# Mutations in an antibody Fv against a Rhodoplanes lipoyl-binding domain

The target is a lipoyl-binding domain-containing protein from Rhodoplanes.

Target sequence: MAEEIRAPLAGTVQSVLVEPGATVEADDELAVLASAGTEHLVYAPCAGTVVAVRVREKAAVASGDLLLLID

Starting Fv, numbered sequentially along its heavy (H:) and light (L:) chains: VH: EVQLVESGGGLVKPGGSLKLSCAASGFTFSDYWMSWVRQTPEKRLELVAHIGSDESGTYYPDTVKGRFTISRDNAKNTLYLQMSSLKSEDTAMYYCTRTDELNFAMEYWGQGTTLTVSS VL: DIVMTQSHKFMSTSVGDRVSITCKASQDIGNELAWYQQRPGQSPKLLIYSASKRYTGVPDRFTGSGSGTDFTFTISSVQAEDLAVYYCQQTFLLPPTFGGGTKLEIK

Predicted structure:
Amino acid sequence: MAEEIRAPLAGTVQSVLVEPGATVEADDELAVLASAGTEHLVYAPCAGTVVAVRVREKAAVASGDLLLLID
Amino acid sequence: EVQLVESGGGLVKPGGSLKLSCAASGFTFSDYWMSWVRQTPEKRLELVAHIGSDESGTYYPDTVKGRFTISRDNAKNTLYLQMSSLKSEDTAMYYCTRTDELNFAMEYWGQGTTLTVSS
Amino acid sequence: DIVMTQSHKFMSTSVGDRVSITCKASQDIGNELAWYQQRPGQSPKLLIYSASKRYTGVPDRFTGSGSGTDFTFTISSVQAEDLAVYYCQQTFLLPPTFGGGTKLEIK
Repeated sequence: MAEEIRAPLAGTVQSVLVEPGATVEADDELAVLASAGTEHLVYAPCAGTVVAVRVREKAAVASGDLLLLID
Repeated sequence: EVQLVESGGGLVKPGGSLKLSCAASGFTFSDYWMSWVRQTPEKRLELVAHIGSDESGTYYPDTVKGRFTISRDNAKNTLYLQMSSLKSEDTAMYYCTRTDELNFAMEYWGQGTTLTVSS
Repeated sequence: DIVMTQSHKFMSTSVGDRVSITCKASQDIGNELAWYQQRPGQSPKLLIYSASKRYTGVPDRFTGSGSGTDFTFTISSVQAEDLAVYYCQQTFLLPPTFGGGTKLEIK
């Protein structure tokens, strides 16, 4: 079952640090969101393979929007 | 005009190796995810390898993992598939595909190159 | 892996008829579904992406609908050149997986 990585808050995607097929470990950095003048890093909660990336740089996101999937 | 041209297919005995190439033109190759998809004699389509815009993200289904290696040379606008330990089940038409930047829709397909694995 | 099922391997129709081809995903994929046409002797060609959006240059008679797990591809008035196999594919996650195809035969 794939782990859903969702935006913790509304903002703009500043960067996406992984692509589908990348292998990650827990606490690896996955993306950077910009919100209210502050950068927020999004971290992997578990090891696995990135199987989907649903956002690109400059995309606007709401809290809870799907960013990527790890399997 | 986007073009993808596969080459390198042929007849190989079981256990053999072969390298496929795909020449890309008409777009900025380094911006796109690329895949190899094969079509079996029964006309089933299946992914055999995926590669991100550079080589940091690759994916293989279990049926080929450890035997196939996808790679790309962004300076030469060329995608590769190195195949080894070939089995009769690998007999198929092999297509090079360009995938969408946000999902896995395959916007462009080459003409295909045929691999036959037979005793 | 997400299993994509096209329940009909063959369908027969006549020029001018409306035909619909169905596709079912083994899990919710939202609208992340593509349809391909493969004419005899040709490579697959993208017709529909995001379940319902026509790719550039695709005639209006080709439409797609559905979301979640149940999807439909419709040809509103079949033409002789629509003789082909039609495949659905989930575009949601790795590995992208295809339905088994539906061959449309023109009487």

None of these binders has been made or assayed; all structures and binding outcomes are computed.

## Candidate 1

With arginine in place of H:Gly57 and leucine in place of L:Phe92, the Fv is predicted to bind far less strongly than the incumbent, here the starting design. Originally, H:Gly57 grazes target Pro20, Gly21 and Ala22, and L:Phe92 rests against target Leu69. The candidate has no reliable bound structure, so neither mutation can be singled out.

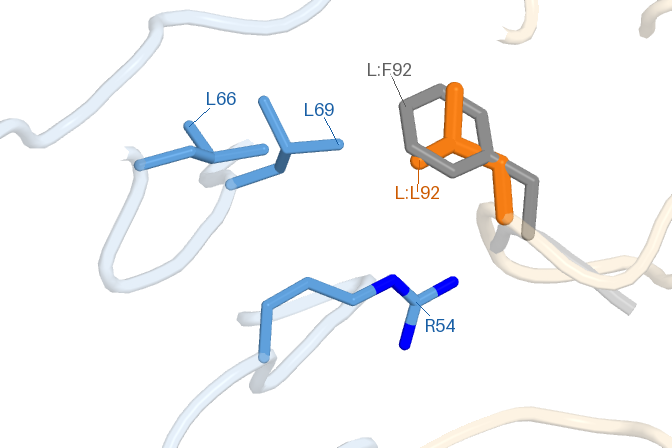
Leucine (orange) in place of L:Phe92 (gray), with target Arg54, Leu66 and Leu69 (blue). Throughout, dashed lines are the polar contacts of just the one model drawn; the description keeps to bonds found in a majority of the models.

## Candidate 2

Tyrosine in place of H:Trp33 and valine in place of H:Thr99, set against the incumbent, give weaker predicted binding. The tyrosine keeps tryptophan's contact with target Pro20 and also reaches Glu19, while position H:99 has no lasting contact either way. H:Glu101 loses its salt bridge to target Arg56, and H:Leu102 its contacts with target Arg54 and Val55, suggesting a shift in CDR-H3.

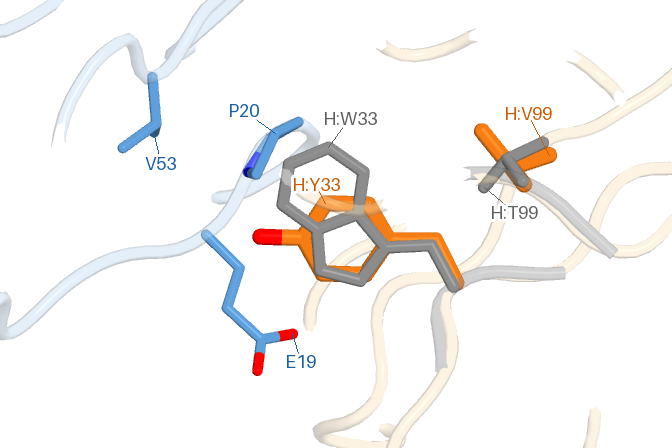
Tyrosine in place of H:Trp33 and valine in place of H:Thr99, with target Glu19, Pro20 and Val53.

## Candidate 3

With aspartate in place of H:Phe104, computed affinity declines relative to the incumbent. Packing against target Pro20 gives way to salt bridges with target Arg54 and Arg56, while H:Glu101 loses its own bridge and H:Leu102 leaves target Val55. The new ion pairs apparently do not repay the lost contacts.

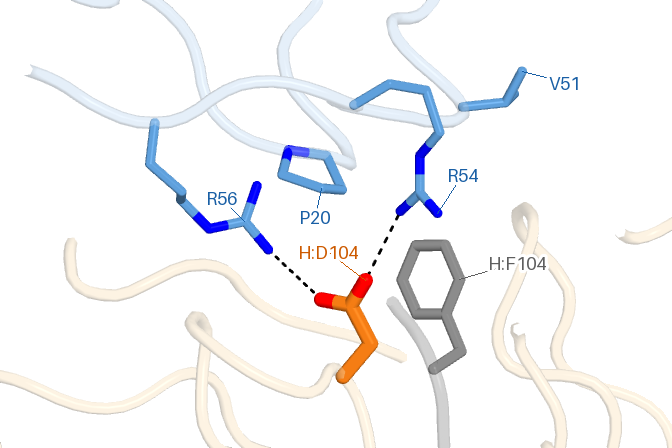
Aspartate in place of H:Phe104, with target Pro20, Val51, Arg54 and Arg56.

## Candidate 4

Introduced into the incumbent, glutamate in place of H:His50 severely impairs predicted binding. The histidine only brushes target Pro20, and the mutant cannot be placed reliably. A charge beside the nonpolar proline ring may be costly to desolvate.

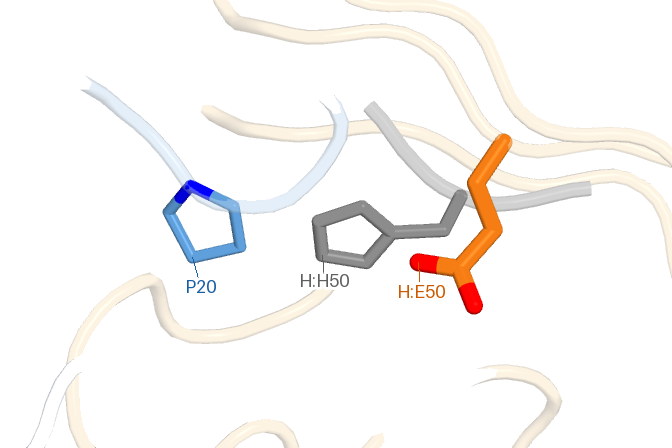
Glutamate in place of H:His50, with target Pro20.

## Candidate 5

With leucine in place of H:Phe104, modelled binding appears diminished. Leucine gives up the ring's contact with target Pro20 and only skims Val51. Hydrophobicity alone seems insufficient here; the reach or flat face of phenylalanine probably matters.

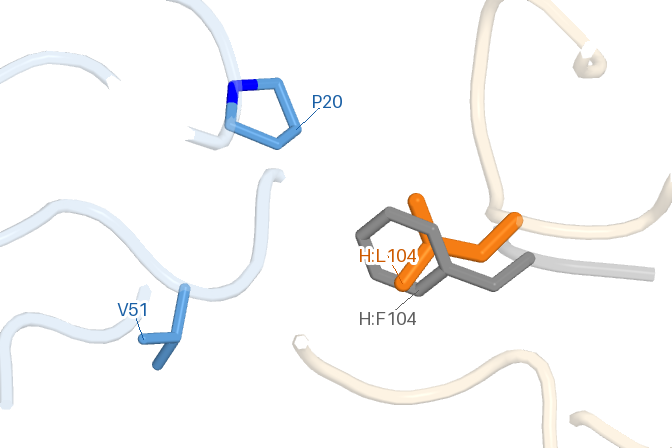
Leucine in place of H:Phe104, with target Pro20 and Val51.

## Candidate 6

A variant with tyrosine in place of H:His50 and histidine in place of H:Ser53 is predicted to bind about as strongly as the incumbent. Tyrosine turns a marginal contact with target Pro20 into packing and a hydrogen bond to its backbone, while H:His53 reproduces serine's hydrogen bonds to target Glu19. H:Leu102 loses its backbone bond to target Arg54, possibly offsetting any gain. Neither mutation is kept.

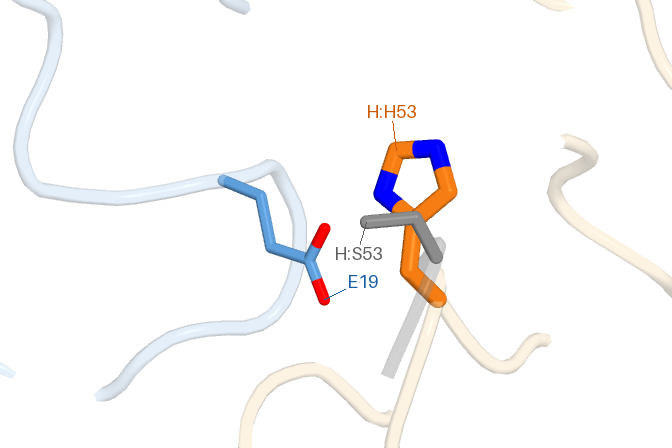
Histidine in place of H:Ser53, with target Glu19.

## Candidate 7

Threonine in place of L:Glu32, compared with the incumbent, gives much the same predicted binding and is not adopted. Glutamate lies against target Arg54 and forms a salt bridge with it, whereas the shorter threonine scarcely reaches it. The bridge may contribute little net energy, as is common when water competes for the charges.

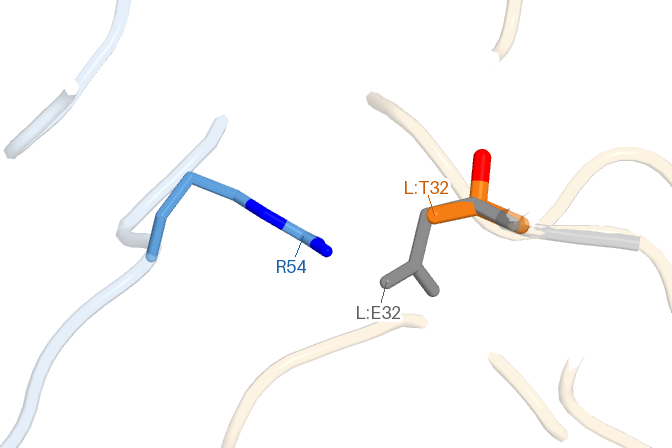
Threonine in place of L:Glu32, with target Arg54.

## Candidate 8

With tryptophan in place of H:Asn103 and phenylalanine in place of L:Leu94, affinity in silico falls far below the incumbent's. H:Asn103 is only marginally in touch with target Arg54, but L:Leu94 sits against target Pro20 and Val51 and pairs its backbone with that of Val51. No dependable complex emerges; either larger side chain could crowd the interface.

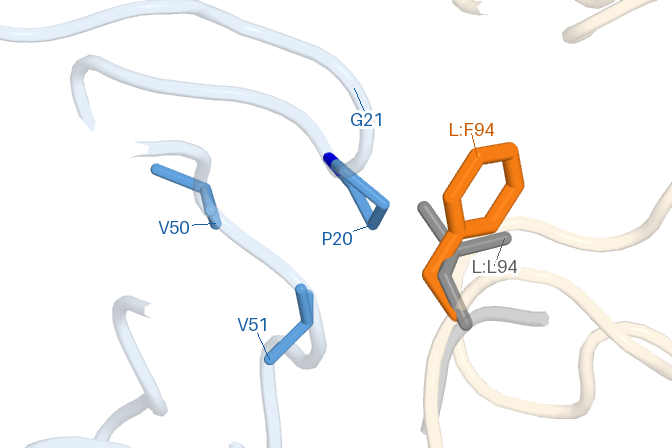
Phenylalanine in place of L:Leu94, with target Pro20, Gly21, Val50 and Val51.

## Candidate 9

Swapped into the incumbent, glutamate in place of H:Leu102 leaves predicted binding essentially unaltered. Leucine contacts target Val55 and Arg56 and bonds through its backbone to target Arg54. Glutamate retains only the Arg56 contact but adds a salt bridge there, apparently an even trade. The leucine stays.

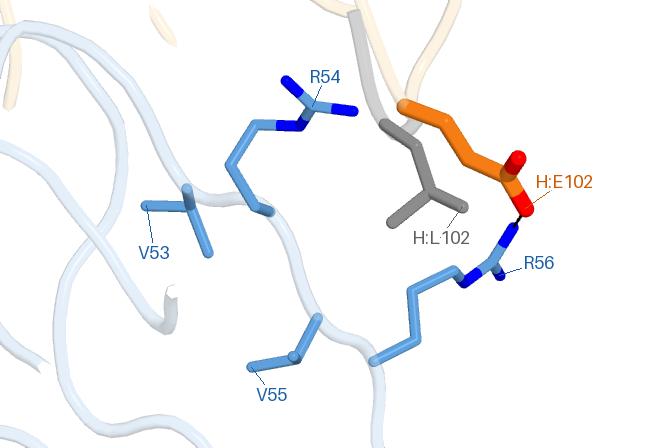
Glutamate in place of H:Leu102, with target Arg54, Val55 and Arg56.

## Candidate 10

With alanine in place of H:Trp33 and lysine in place of H:Ser53, modelled binding appears unaffected. Alanine gives up the contact with target Pro20, lysine keeps only the backbone hydrogen bond to target Glu19, and H:Leu102 loses its bond to target Arg54. The indole and the serine hydroxyl thus seem dispensable in this combination, which is not carried forward.

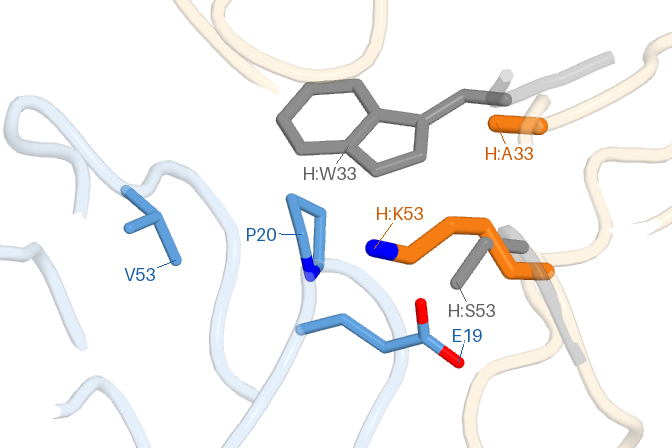
Alanine in place of H:Trp33 and lysine in place of H:Ser53, with target Glu19, Pro20 and Val53.

## Candidate 11

A variant with alanine in place of H:Trp33 and tyrosine in place of H:Asp54 is predicted to bind more strongly than the incumbent, and replaces it. Alanine again forgoes target Pro20. The aspartate holds a negative charge near target Glu19, whereas tyrosine lies against that glutamate and offers it a backbone hydrogen bond. H:Ser56 and H:Gly57 also gain bonds to it, although the H:Ser53 side chain lets go. Relief of repulsion plausibly lets CDR-H2 close around the carboxylate, but neither mutation is tested alone.

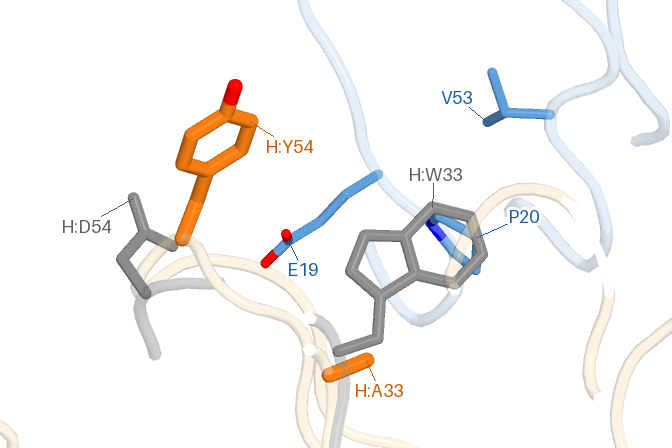
Alanine in place of H:Trp33 and tyrosine in place of H:Asp54, with target Glu19, Pro20 and Val53.

## Candidate 12

Tryptophan in place of L:Phe92 and valine in place of L:Leu94, set against the new incumbent, give far weaker predicted binding. The original residues cover target Leu69, Pro20 and Val51, and the variant finds no trustworthy binding mode. This nonpolar patch may demand a close match in shape, though the two effects cannot be separated.

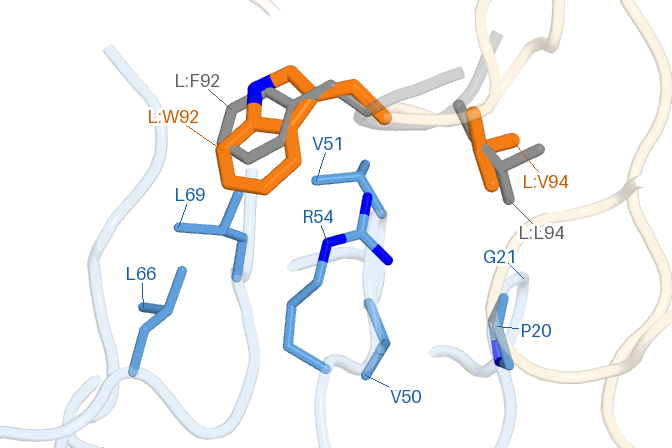
Tryptophan in place of L:Phe92 and valine in place of L:Leu94, with target Pro20, Val51, Arg54 and Leu69.

## Candidate 13

With isoleucine in place of H:Gly57 and serine in place of L:Glu32, computed affinity is on par with the incumbent, which stands. Isoleucine keeps the backbone bond to target Glu19 and adds packing against target Glu19, Gly21 and Ala22. Serine replaces the salt bridge to target Arg54 with a hydrogen bond. Elsewhere, H:Phe104 reaches target Ala52, while H:Ser53 and H:Ser56 lose bonds to target Glu19, so gains and losses may cancel.

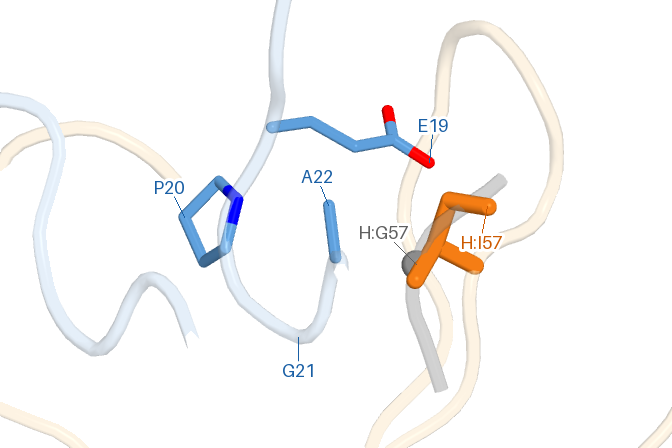
Isoleucine in place of H:Gly57, with target Glu19, Pro20, Gly21 and Ala22.

## Candidate 14

Introduced together, tyrosine in place of H:Gly57 and glutamine in place of L:Glu32 severely impair predicted binding relative to the incumbent. The structure is too uncertain to show what becomes of the backbone bond to target Glu19 or the contact with target Arg54. Since L:32 accepts threonine and serine, the bulky tyrosine is the likelier cause, although this is unproven.

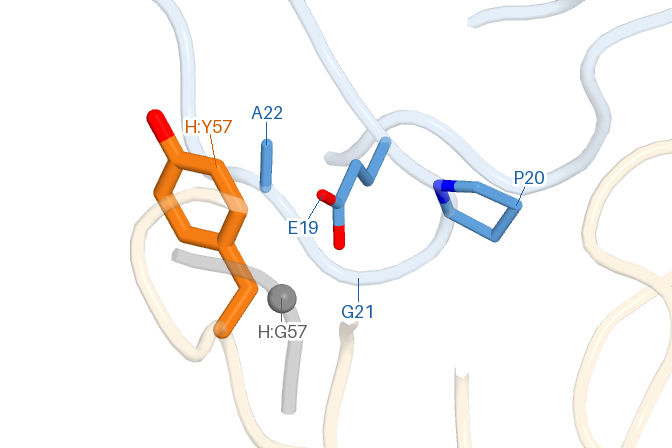
Tyrosine in place of H:Gly57, with target Glu19, Pro20, Gly21 and Ala22.

## Candidate 15

With serine in place of H:Gly57, modelled binding appears enhanced, and this candidate becomes the incumbent. Serine preserves glycine's backbone bond to target Glu19, adds a side-chain hydrogen bond to it, and nestles against target Glu19, Gly21 and Ala22. H:Ser56 loses its side-chain bond to the same glutamate. A small hydroxyl-bearing residue seems to both fill the space and satisfy the carboxylate.

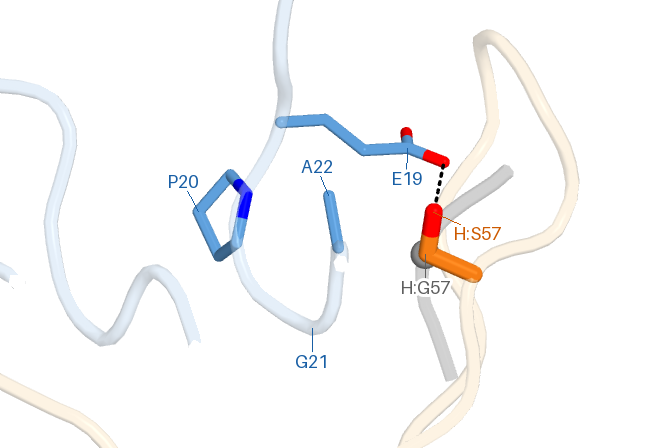
Serine in place of H:Gly57, with target Glu19, Pro20, Gly21 and Ala22.

## Candidate 16

A variant with serine in place of H:Tyr54 and aspartate in place of H:Phe104 is expected to bind far less strongly than the incumbent. It removes the rings that lie against target Glu19 and Pro20, and yields no credible complex. The aspartate, unfavorable alone in candidate 3, probably contributes; the serine's share is unknown.

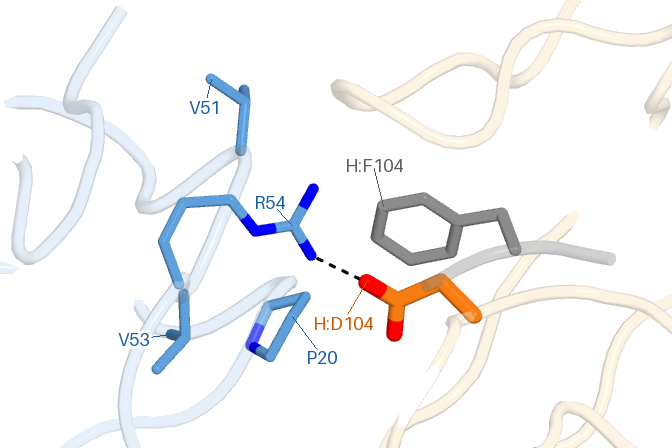
Aspartate in place of H:Phe104, with target Pro20, Val51, Val53 and Arg54.

## Candidate 17

Arginine in place of H:Tyr54, compared with the incumbent, gives about equal predicted binding and is not retained. Like tyrosine, it lies against target Glu19 and bonds to it through the backbone, but no salt bridge forms. The backbone bonds from H:Glu55, H:Ser56 and H:Ser57 to that glutamate disappear. New bonds from H:Ser53 to target Glu19 and from H:Thr58 to target Gly21 may compensate.

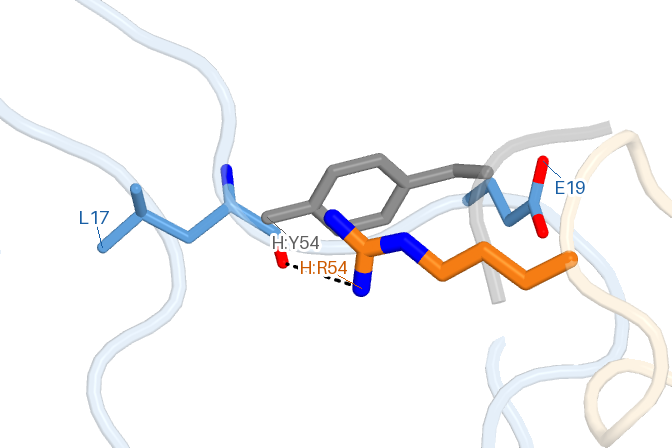
Arginine in place of H:Tyr54, with target Leu17 and Glu19 and the previous binder superimposed on the new pose.

## Final design and interface preferences

The best design is candidate 15, carrying alanine in place of H:Trp33, tyrosine in place of H:Asp54 and serine in place of H:Gly57. Its predicted binding is far better than that of the starting Fv, and its interface is modelled with moderate confidence.

Final sequence: VH: EVQLVESGGGLVKPGGSLKLSCAASGFTFSDYAMSWVRQTPEKRLELVAHIGSYESSTYYPDTVKGRFTISRDNAKNTLYLQMSSLKSEDTAMYYCTRTDELNFAMEYWGQGTTLTVSS VL: DIVMTQSHKFMSTSVGDRVSITCKASQDIGNELAWYQQRPGQSPKLLIYSASKRYTGVPDRFTGSGSGTDFTFTISSVQAEDLAVYYCQQTFLLPPTFGGGTKLEIK

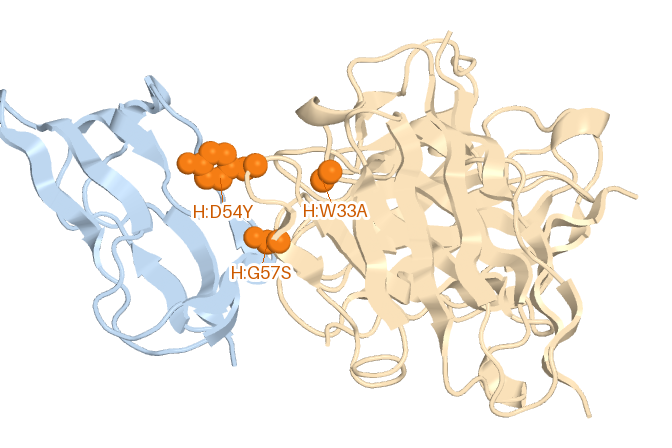
The final complex, with the target in pale blue, the binder in pale orange and the mutated side chains as orange spheres.

The predictions favor a CDR-H2 loop that cradles target Glu19 with backbone hydrogen bonds from H:53 through H:57. At H:54 they favor a long or aromatic side chain without negative charge, arginine doing about as well as tyrosine. At H:57 they favor serine. Isoleucine is tolerated there, whereas arginine and tyrosine occur only in double mutants that fare very poorly.

For the nonpolar surface formed by target Pro20, Val51 and Leu69, the predictions favor phenylalanine at H:104 over leucine or aspartate, and disfavor glutamate at H:50. They also support keeping the hydrophobic run of L:Phe92, L:Leu93 and L:Leu94, with its backbone bond to target Val51. That evidence is less direct, because L:92 and L:94 change only in double mutants and L:93 is never varied.

Added or lost salt bridges at target Arg54 and Arg56 seem to matter less: L:32 accepts small polar residues, and H:102 accepts glutamate. Predicted binding is better served by keeping the nonpolar packing and satisfying target Glu19 than by trading an aromatic contact for ion pairs.